Mutating a nanobody against nitrogen regulatory protein P-II

The site on this alphaproteobacterial P-II protein poses a mixed chemical problem. Its largely helical surface exposes prolines, leucines and a valine among arginines, histidines and acidic side chains. A binder has to cover the nonpolar patches while giving the nearby polar groups either a partner or access to water.

Target sequence: MTTTTHRRRIEVLADEPLIPVIIRLAAEAGIIHYTLLPTLGGAGAHGRWRDDQLSGATAKVMFLAVTGPEHADAFIDRLAPLLESHHLMLMSSDVEVVRSRKFD

Starting nanobody, numbered sequentially along the chain rather than by an antibody scheme: QVQLQESGGGLVQPGGSLRLSCAASGFTISKYYLYWVRQAPGEGREWVSVIDPDATKKYYADSVKGRFTIARDNVKNTLYLLMDSLKSDDTAVYYCAALNVSATSKDDRFHWGQGTQVTVSS

The two are predicted to dock like this:
């Protein structure tokens, strides 16, 4: 038997050197559980990036968290002033988190 | 009347150096992450460098790493950017900004400077 709860999924794509700042802003909004996902590369409004160092492009990392709506809104509010200047891509979605009644 | 005021911009030849200053008034910088952000003509803003409140961690965009140095002086309430080996691509308006991640009031959370022009041209 499983149960579901409603949560907010937050994704922030950022240049790797900015990730420590993203983590601190998240912590101040009450978000202490997160996952960092390396990216292979991509293309955006500010150019291309890759995870290889021969290209010279800054690697980007995806910050991923699932949290309550209040914490998510607080985090978005704290990130909003940085979105353009720090080239952040911020996404928020409503999700259901599935859990077993028994887990360890 | 919270204010961040940049100074030290100007015209410099490629390979030259400049030192930017950002003086804060109306608040103390000691609790703030401090940033340099630049905007080239016709472009969006891009972050250049970040320094944490106690100056233990410094971060640089790849485009400036090894050439620029960020520093803060919490006693003088001032942020600095030492720019060496300047290139034409560094031409932009440079802004300082301050972020207090712990502030409960939106008015205390984020402050933005006025900007100073840096032009690298022969």
């Amino acid at each position: 038997m499983t149960t579901t709860t409603h949560r907010r999924r937050i994704e922030v794509l950022a240049d790797e050197p900015l990730i420590p700042v993203i983590i601190r802003l998240a912590a101040e909004a009450g978000i202490i559980h997160y996952t960092l996902l390396p990216t292979l590369g991509g293309a955006g409004a500010h150019g291309r990036w890759r995870d290889d160092q021969l290209s010279g492009a800054t690697a980007k990392v995806m910050f991923l968290a699932v949290t309550g709506p209040e914490h998510a809104d607080a985090f978005i509010d704290r990130l909003a002033p940085l979105l353009e200047s720090h080239h952040l891509m911020l996404m928020s979605s409503d999700v259901e988190v599935v859990r077993s009644r028994k887990f360890d | 009347q919270v204010q961040l005021q940049e100074s030290g911009g100007g015209l410099v030849q490629p390979g030259g150096s400049l030192r930017l200053s950002c003086a804060a008034s109306g608040f103390t910088i000691s609790k703030y992450y401090l940033y340099w952000v630049r905007q080239a003509p016709g472009e969006g803003r891009e972050w250049v460098s970040v320094i944490d409140p106690d100056a233990t961690k410094k971060y640089y965009a790849d485009s400036v790493k090894g050439r620029f140095t960020i520093a803060r002086d919490n006693v003088k309430n001032t942020l600095y950017l030492l720019m060496d080996s300047l290139k034409s691509d560094d031409t932009a308006v440079y802004y300082c900004a301050a972020l207090n991640v712990s502030a409960t009031s939106k008015d205390d959370r984020f402050h933005w400077g006025q900007g100073t022009q840096v032009t690298v041209s022969s």

All structures and outcomes here come from computational prediction and assessment of the interface, not from measurement.

In the starting model, the binder's CDR1 rests Y33 against target V21 and R24, and Y35 against target H86. Framework W47 lies on target P17, L18 and H86, while CDR3 reaches target L25, E28, D77, R78, P81 and L82. This nanobody is the initial working design, and a mutant replaces it only by improving on it.

The predicted effect of Y35R+F110I on binding is detrimental. Binder Y35 covers target H86, and F110 in CDR3 covers target P81 and L82. The mutant trades these rings for a flexible cation and a smaller branched side chain. It has no reliable pose, so neither mutation can be singled out.

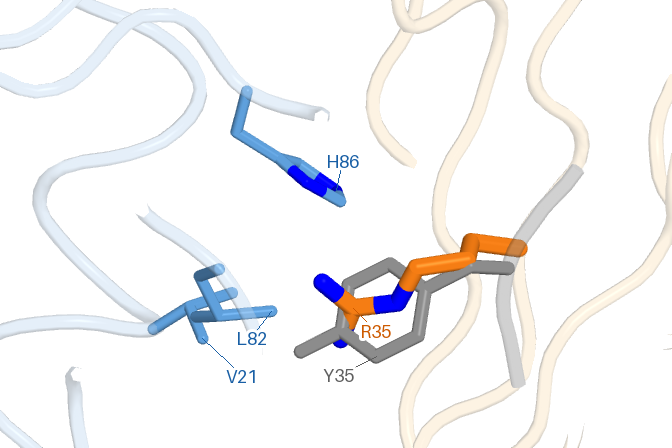
Y35R beside target V21, L82 and H86, with the old side chain gray, the new one orange and target residues blue. Throughout, dashed lines are the polar contacts of just the one model drawn; the text follows the consensus of the predictions, so the two can differ.

The binder with R109E+F110Y is a weaker predicted hit than the working design. In CDR3, R109 forms a salt bridge with target D77 but also lies near the positive target R78. Reversing its charge could simply exchange one repulsion for another, while Y110 brings a hydroxyl toward a nonpolar patch. The mutant's placement is too uncertain to confirm either idea.

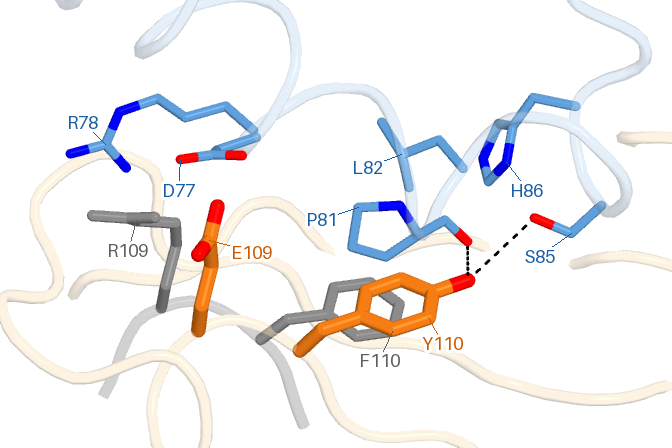
R109E+F110Y with target D77, R78, P81, L82, S85 and H86.

Introducing V50I+V101S is expected to lower binding. V50 in CDR2 only grazes the target, whereas V101 in CDR3 sits against target L25 and E28. A small polar serine plausibly gives up that packing, but the model settles on no dependable arrangement, and the isoleucine may also contribute.

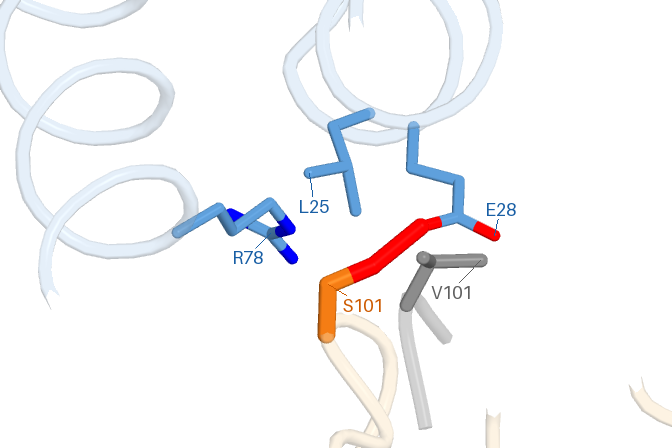
V101S with target L25, E28 and R78.

Taken as a pair, Y33A+F110Y appears to disfavor binding in the model. Alanine removes the binder ring that lies on target V21 and R24, along with the hydroxyl available for hydrogen bonding. Tyrosine again adds polarity at binder position 110. The new contacts cannot be assigned with confidence.

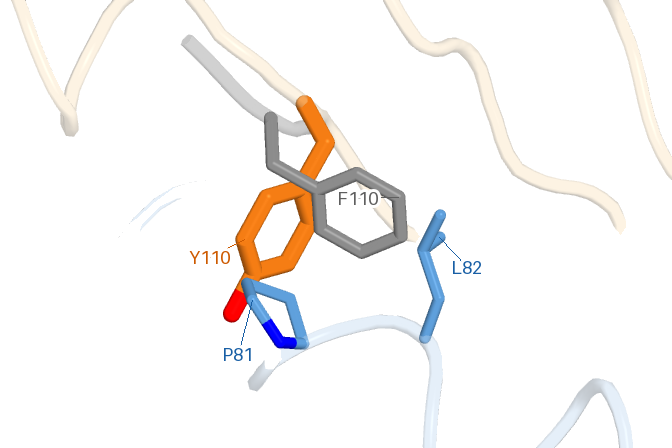
F110Y with target P81 and L82.

The modelled interaction of the Y35Q+F110L mutant gains strength over the working design. Binder Q35 hydrogen-bonds to target H86, where tyrosine only packed. L110 keeps target P81 but lets go of L82, and framework V37 leaves target S85. An amide is a good partner for a histidine ring, so the new bond may outweigh the lost packing, though its effect is not isolated. Both mutations are carried forward.

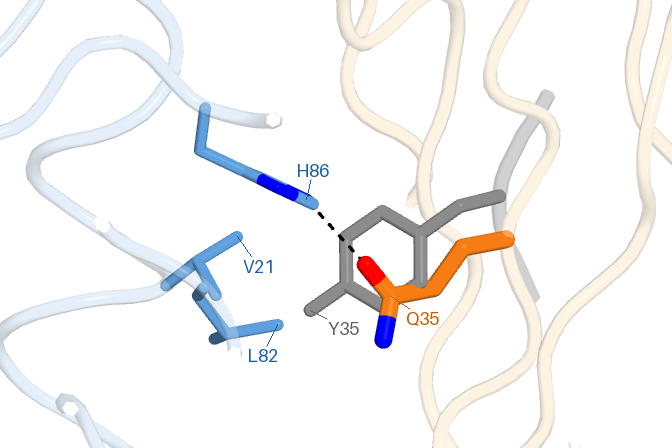
Y35Q with target V21, L82 and H86.

The computed effect of L34M+T56G on binding is favorable. Neither position, in CDR1 and CDR2 respectively, touches the target consistently before or after, so direct contacts do not explain the gain. Elsewhere, binder Y33 gains packing on target V21 as Y59 loses it, R109 bonds to the target D77 backbone, and L110 reaches target L82. The loops may be settling differently. Both mutations join the working design.

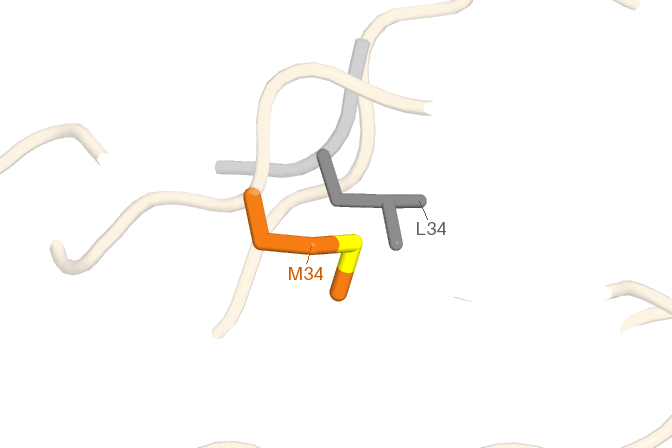
L34M, with no target residue near enough to draw.

The binder with Y59I+V101W is a much weaker predicted hit. Y59 in CDR2 lies on target P17 and P20, a favorable kind of ring-to-ring contact, and V101 fits against target R24, L25 and E28. Isoleucine lacks that flat face and tryptophan may be too bulky, but without a trustworthy pose both explanations remain inferences.

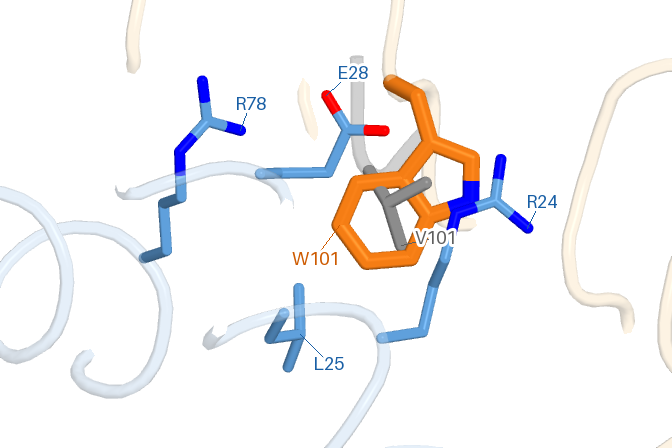
V101W laid onto the earlier design's pose, with target R24, L25, E28 and R78.

Introducing Y33A+Q35S is expected to lower binding sharply. Binder S35 still hydrogen-bonds to target H86, but A33 loses the packing on target V21 and R24. Binder V101 also loses target R24 and its backbone bond to target R78. Binder D52 and P53 pick up R24, apparently without compensating. The missing ring is the likelier cause, since both mutants containing Y33A fall behind.

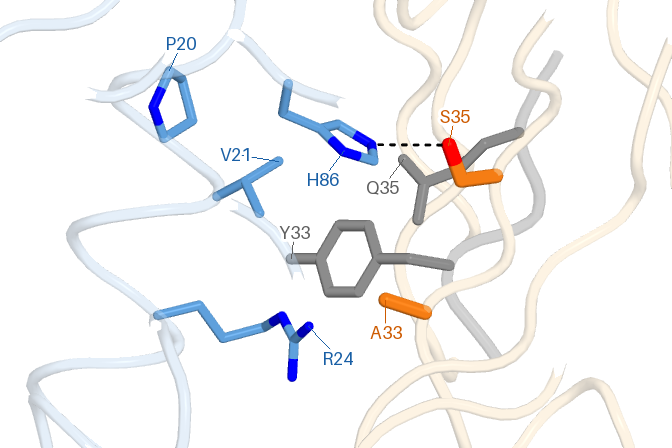
Y33A+Q35S with target P20, V21, R24 and H86.

Taken together, V50Y+T104K+R109Q appears to favor binding in the model. Where valine only brushed the surface, binder Y50 packs against target P17, L18 and V21 and hydrogen-bonds to the P17 backbone, apparently filling unused space. Q109 keeps the bond to the target D77 backbone, shifts its packing to target P81 and removes a positive charge beside target R78. K104 in CDR3 makes no lasting contact, and L110 loses target L82. All three mutations are carried forward.

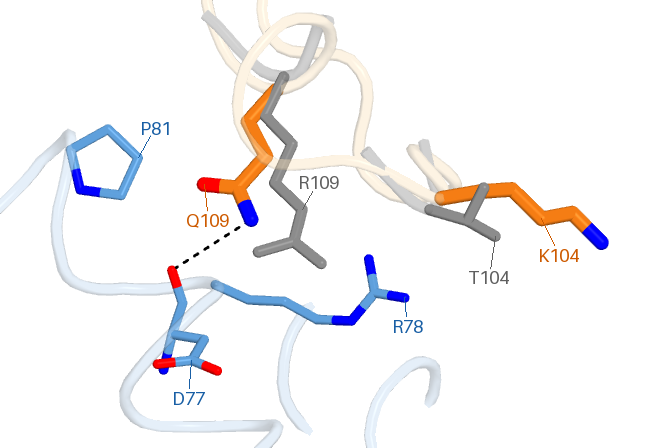
R109Q and T104K with target D77, R78 and P81.

The modelled interaction of the Y33W+K106H mutant roughly keeps the strength of the working design. Binder W33 holds target V21 and R24 and extends to P20. In CDR3, H106 gives up the lysine's salt bridge with target D77 and rests on target P81. A gain and a loss may cancel, or both may be small. Neither mutation is kept.

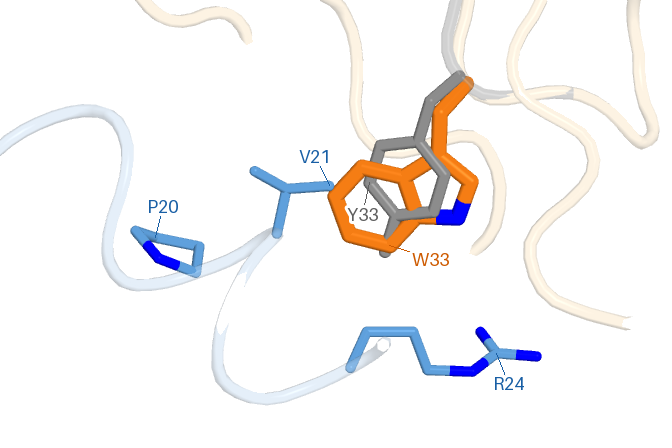
Y33W with target P20, V21 and R24.

The predicted effect of Y50V+Q109A+L110F is detrimental. Binder V50 retains only target V21, and A109 scarcely reaches target P81, so the hydrogen bonds to the target backbone at P17 and D77 disappear. F110 recovers target L82 and Y33 gains contacts, while binder Y59 and V101 shed some. The added contacts seem unable to replace what the shorter side chains lose.

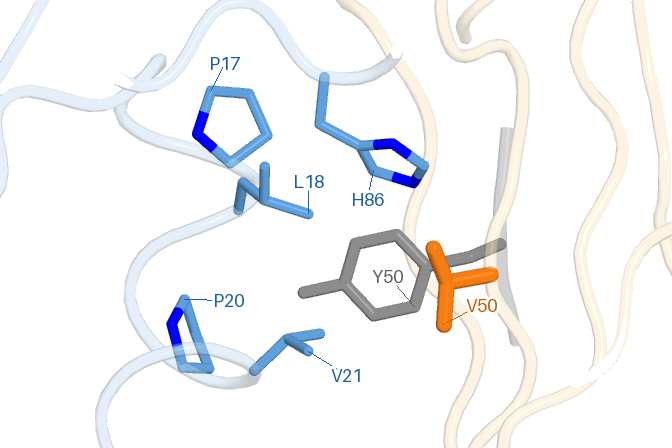
Y50V with target P17, L18, P20, V21 and H86.

The binder with Q35T+S102R is a far weaker predicted hit. Threonine may not reproduce the bond from binder Q35 to target H86, although length alone is a poor explanation because serine makes that bond. S102 in CDR3 lightly touches target R24, E28 and R78, where an arginine could meet crowding and repulsion. No reliable pose is available to check this.

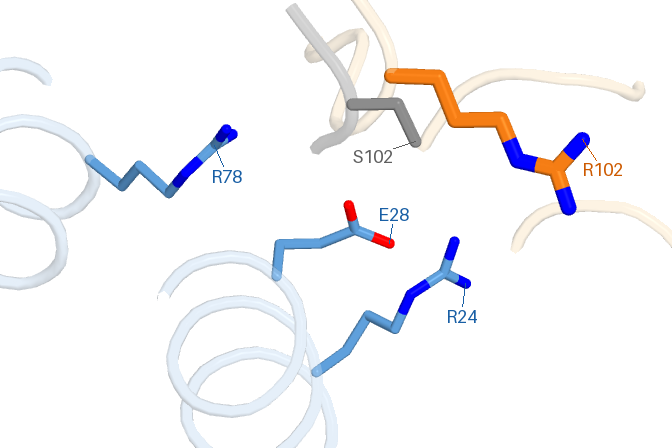
S102R laid onto the earlier design's pose, with target R24, E28 and R78.

Introducing Y50W+V101Y+K106R is expected to lower binding greatly. Binder W50 lies on target P20 and V21, abandoning P17, L18 and the backbone hydrogen bond. Y101 gains a hydrogen bond to target R24 but loses target L25. R106 preserves the salt bridge with target D77, while Q109 switches its bond to the target R78 backbone. The larger rings seem to fit the nonpolar surface less well.

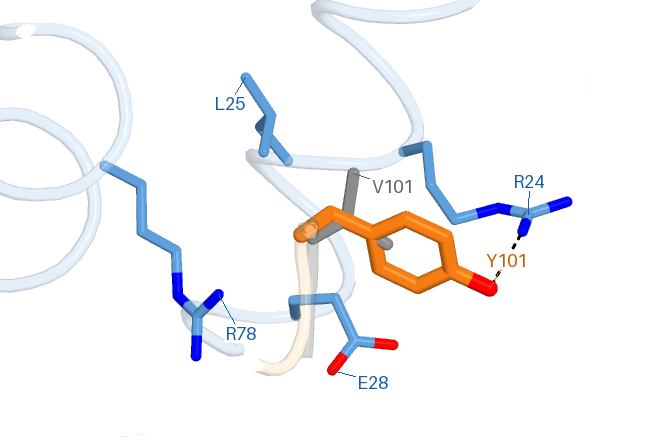
V101Y with target R24, L25, E28 and R78.

As a set, Y33F+Y50N+L110F appears to disfavor binding strongly in the model. Binder F33 keeps target V21 and R24, and F110 adds target L82, but N50 only skims target L18 and V21 and loses P17 entirely. Binder W47 also loses its bond to target D15, D54 its salt bridge with target R24, and L99 its packing on target L82. Position 50 is the main suspect, though it is not tested alone.

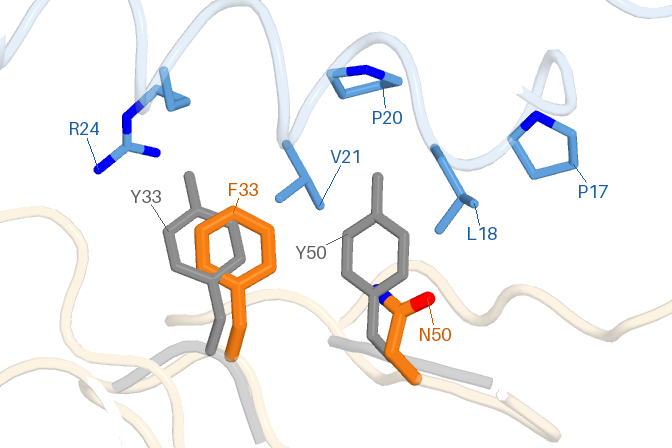
Y50N and Y33F with target P17, L18, P20, V21 and R24.

The modelled interaction of the Y50V+Q109R mutant loses strength against the working design. Binder V50 again hardly reaches the surface, and R109 forms a salt bridge with target D77 at the price of sitting beside target R78. The contacts of binder D54 with target R24 and L99 with target L82 lapse, although L110 regains L82. Since K104 is still present, the earlier gain probably depends on Y50, Q109 or both.

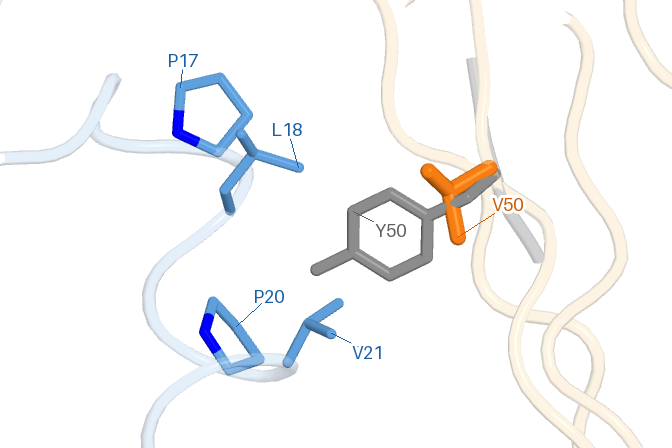
Y50V with target P17, L18, P20 and V21.

The computed effect of Y50D+S102D is severely detrimental. Aspartate at binder position 50 replaces a ring with a charge facing target P17, L18 and V21, which offer little to repay the cost of stripping away its water. Binder D102 would be near target E28 as well as the arginines. The mutant cannot be placed confidently, so this reasoning rests on the old contacts.

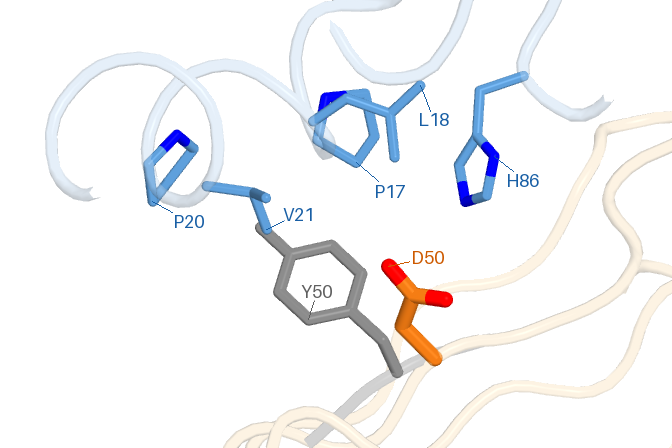
Y50D with target P17, L18, P20, V21 and H86.

The binder with Y33E+S102D is a much weaker predicted hit. These acids could in principle pair with target R24 and R78, but no convincing pose emerges. Losing the aromatic cover on target V21 and adding negative charge near target E28 are both plausible costs.

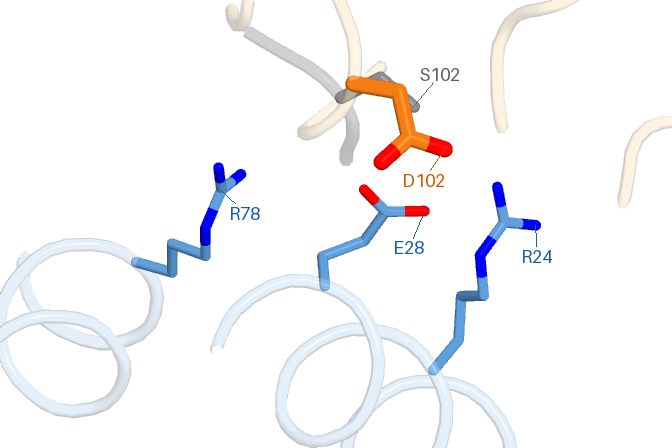
S102D laid onto the earlier design's pose, with target R24, E28 and R78.

The best design overall carries L34M+Y35Q+V50Y+T56G+T104K+R109Q+F110L. It is predicted to bind far better than the start, and its interface is modelled with confidence.

Final sequence: QVQLQESGGGLVQPGGSLRLSCAASGFTISKYYMQWVRQAPGEGREWVSYIDPDAGKKYYADSVKGRFTIARDNVKNTLYLLMDSLKSDDTAVYYCAALNVSAKSKDDQLHWGQGTQVTVSS

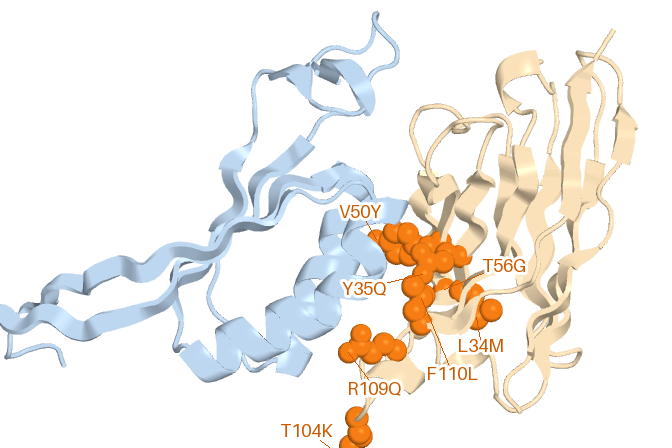
The final complex, with the target pale blue, the binder pale orange and side chains that differ from the start as orange spheres.

The predictions favor a binder that covers the target's P17, L18, P20 and V21 patch with aromatic rings. Tyrosine suits binder position 50, where it combines packing with a hydrogen bond to the target backbone. Position 33 seems to need a ring and tolerates tryptophan. Binder W47 and Y59 complete this cover, while framework R45, E46 and W112 meet target S85 and H87, and D54 pairs with target R24. The framework contacts and D54 are not tested by mutation.

At the polar parts of the site, the favored design uses neutral amides: binder Q35 for target H86, and Q109 for the target D77 backbone, leaving K106 to supply the salt bridge. Aliphatic side chains at binder positions 99, 101 and 110 cover target L25, P81 and L82. Binder M34 and G56 help as a pair, apparently indirectly.

Because every mutant combines mutations, these preferences for single positions are inferences. Within that limit, the predictions argue against alanine or glutamate at binder position 33, replacing Y50 with a small side chain or tryptophan, exchanging V101 for serine or a large ring, and placing a charge of either sign at position 102.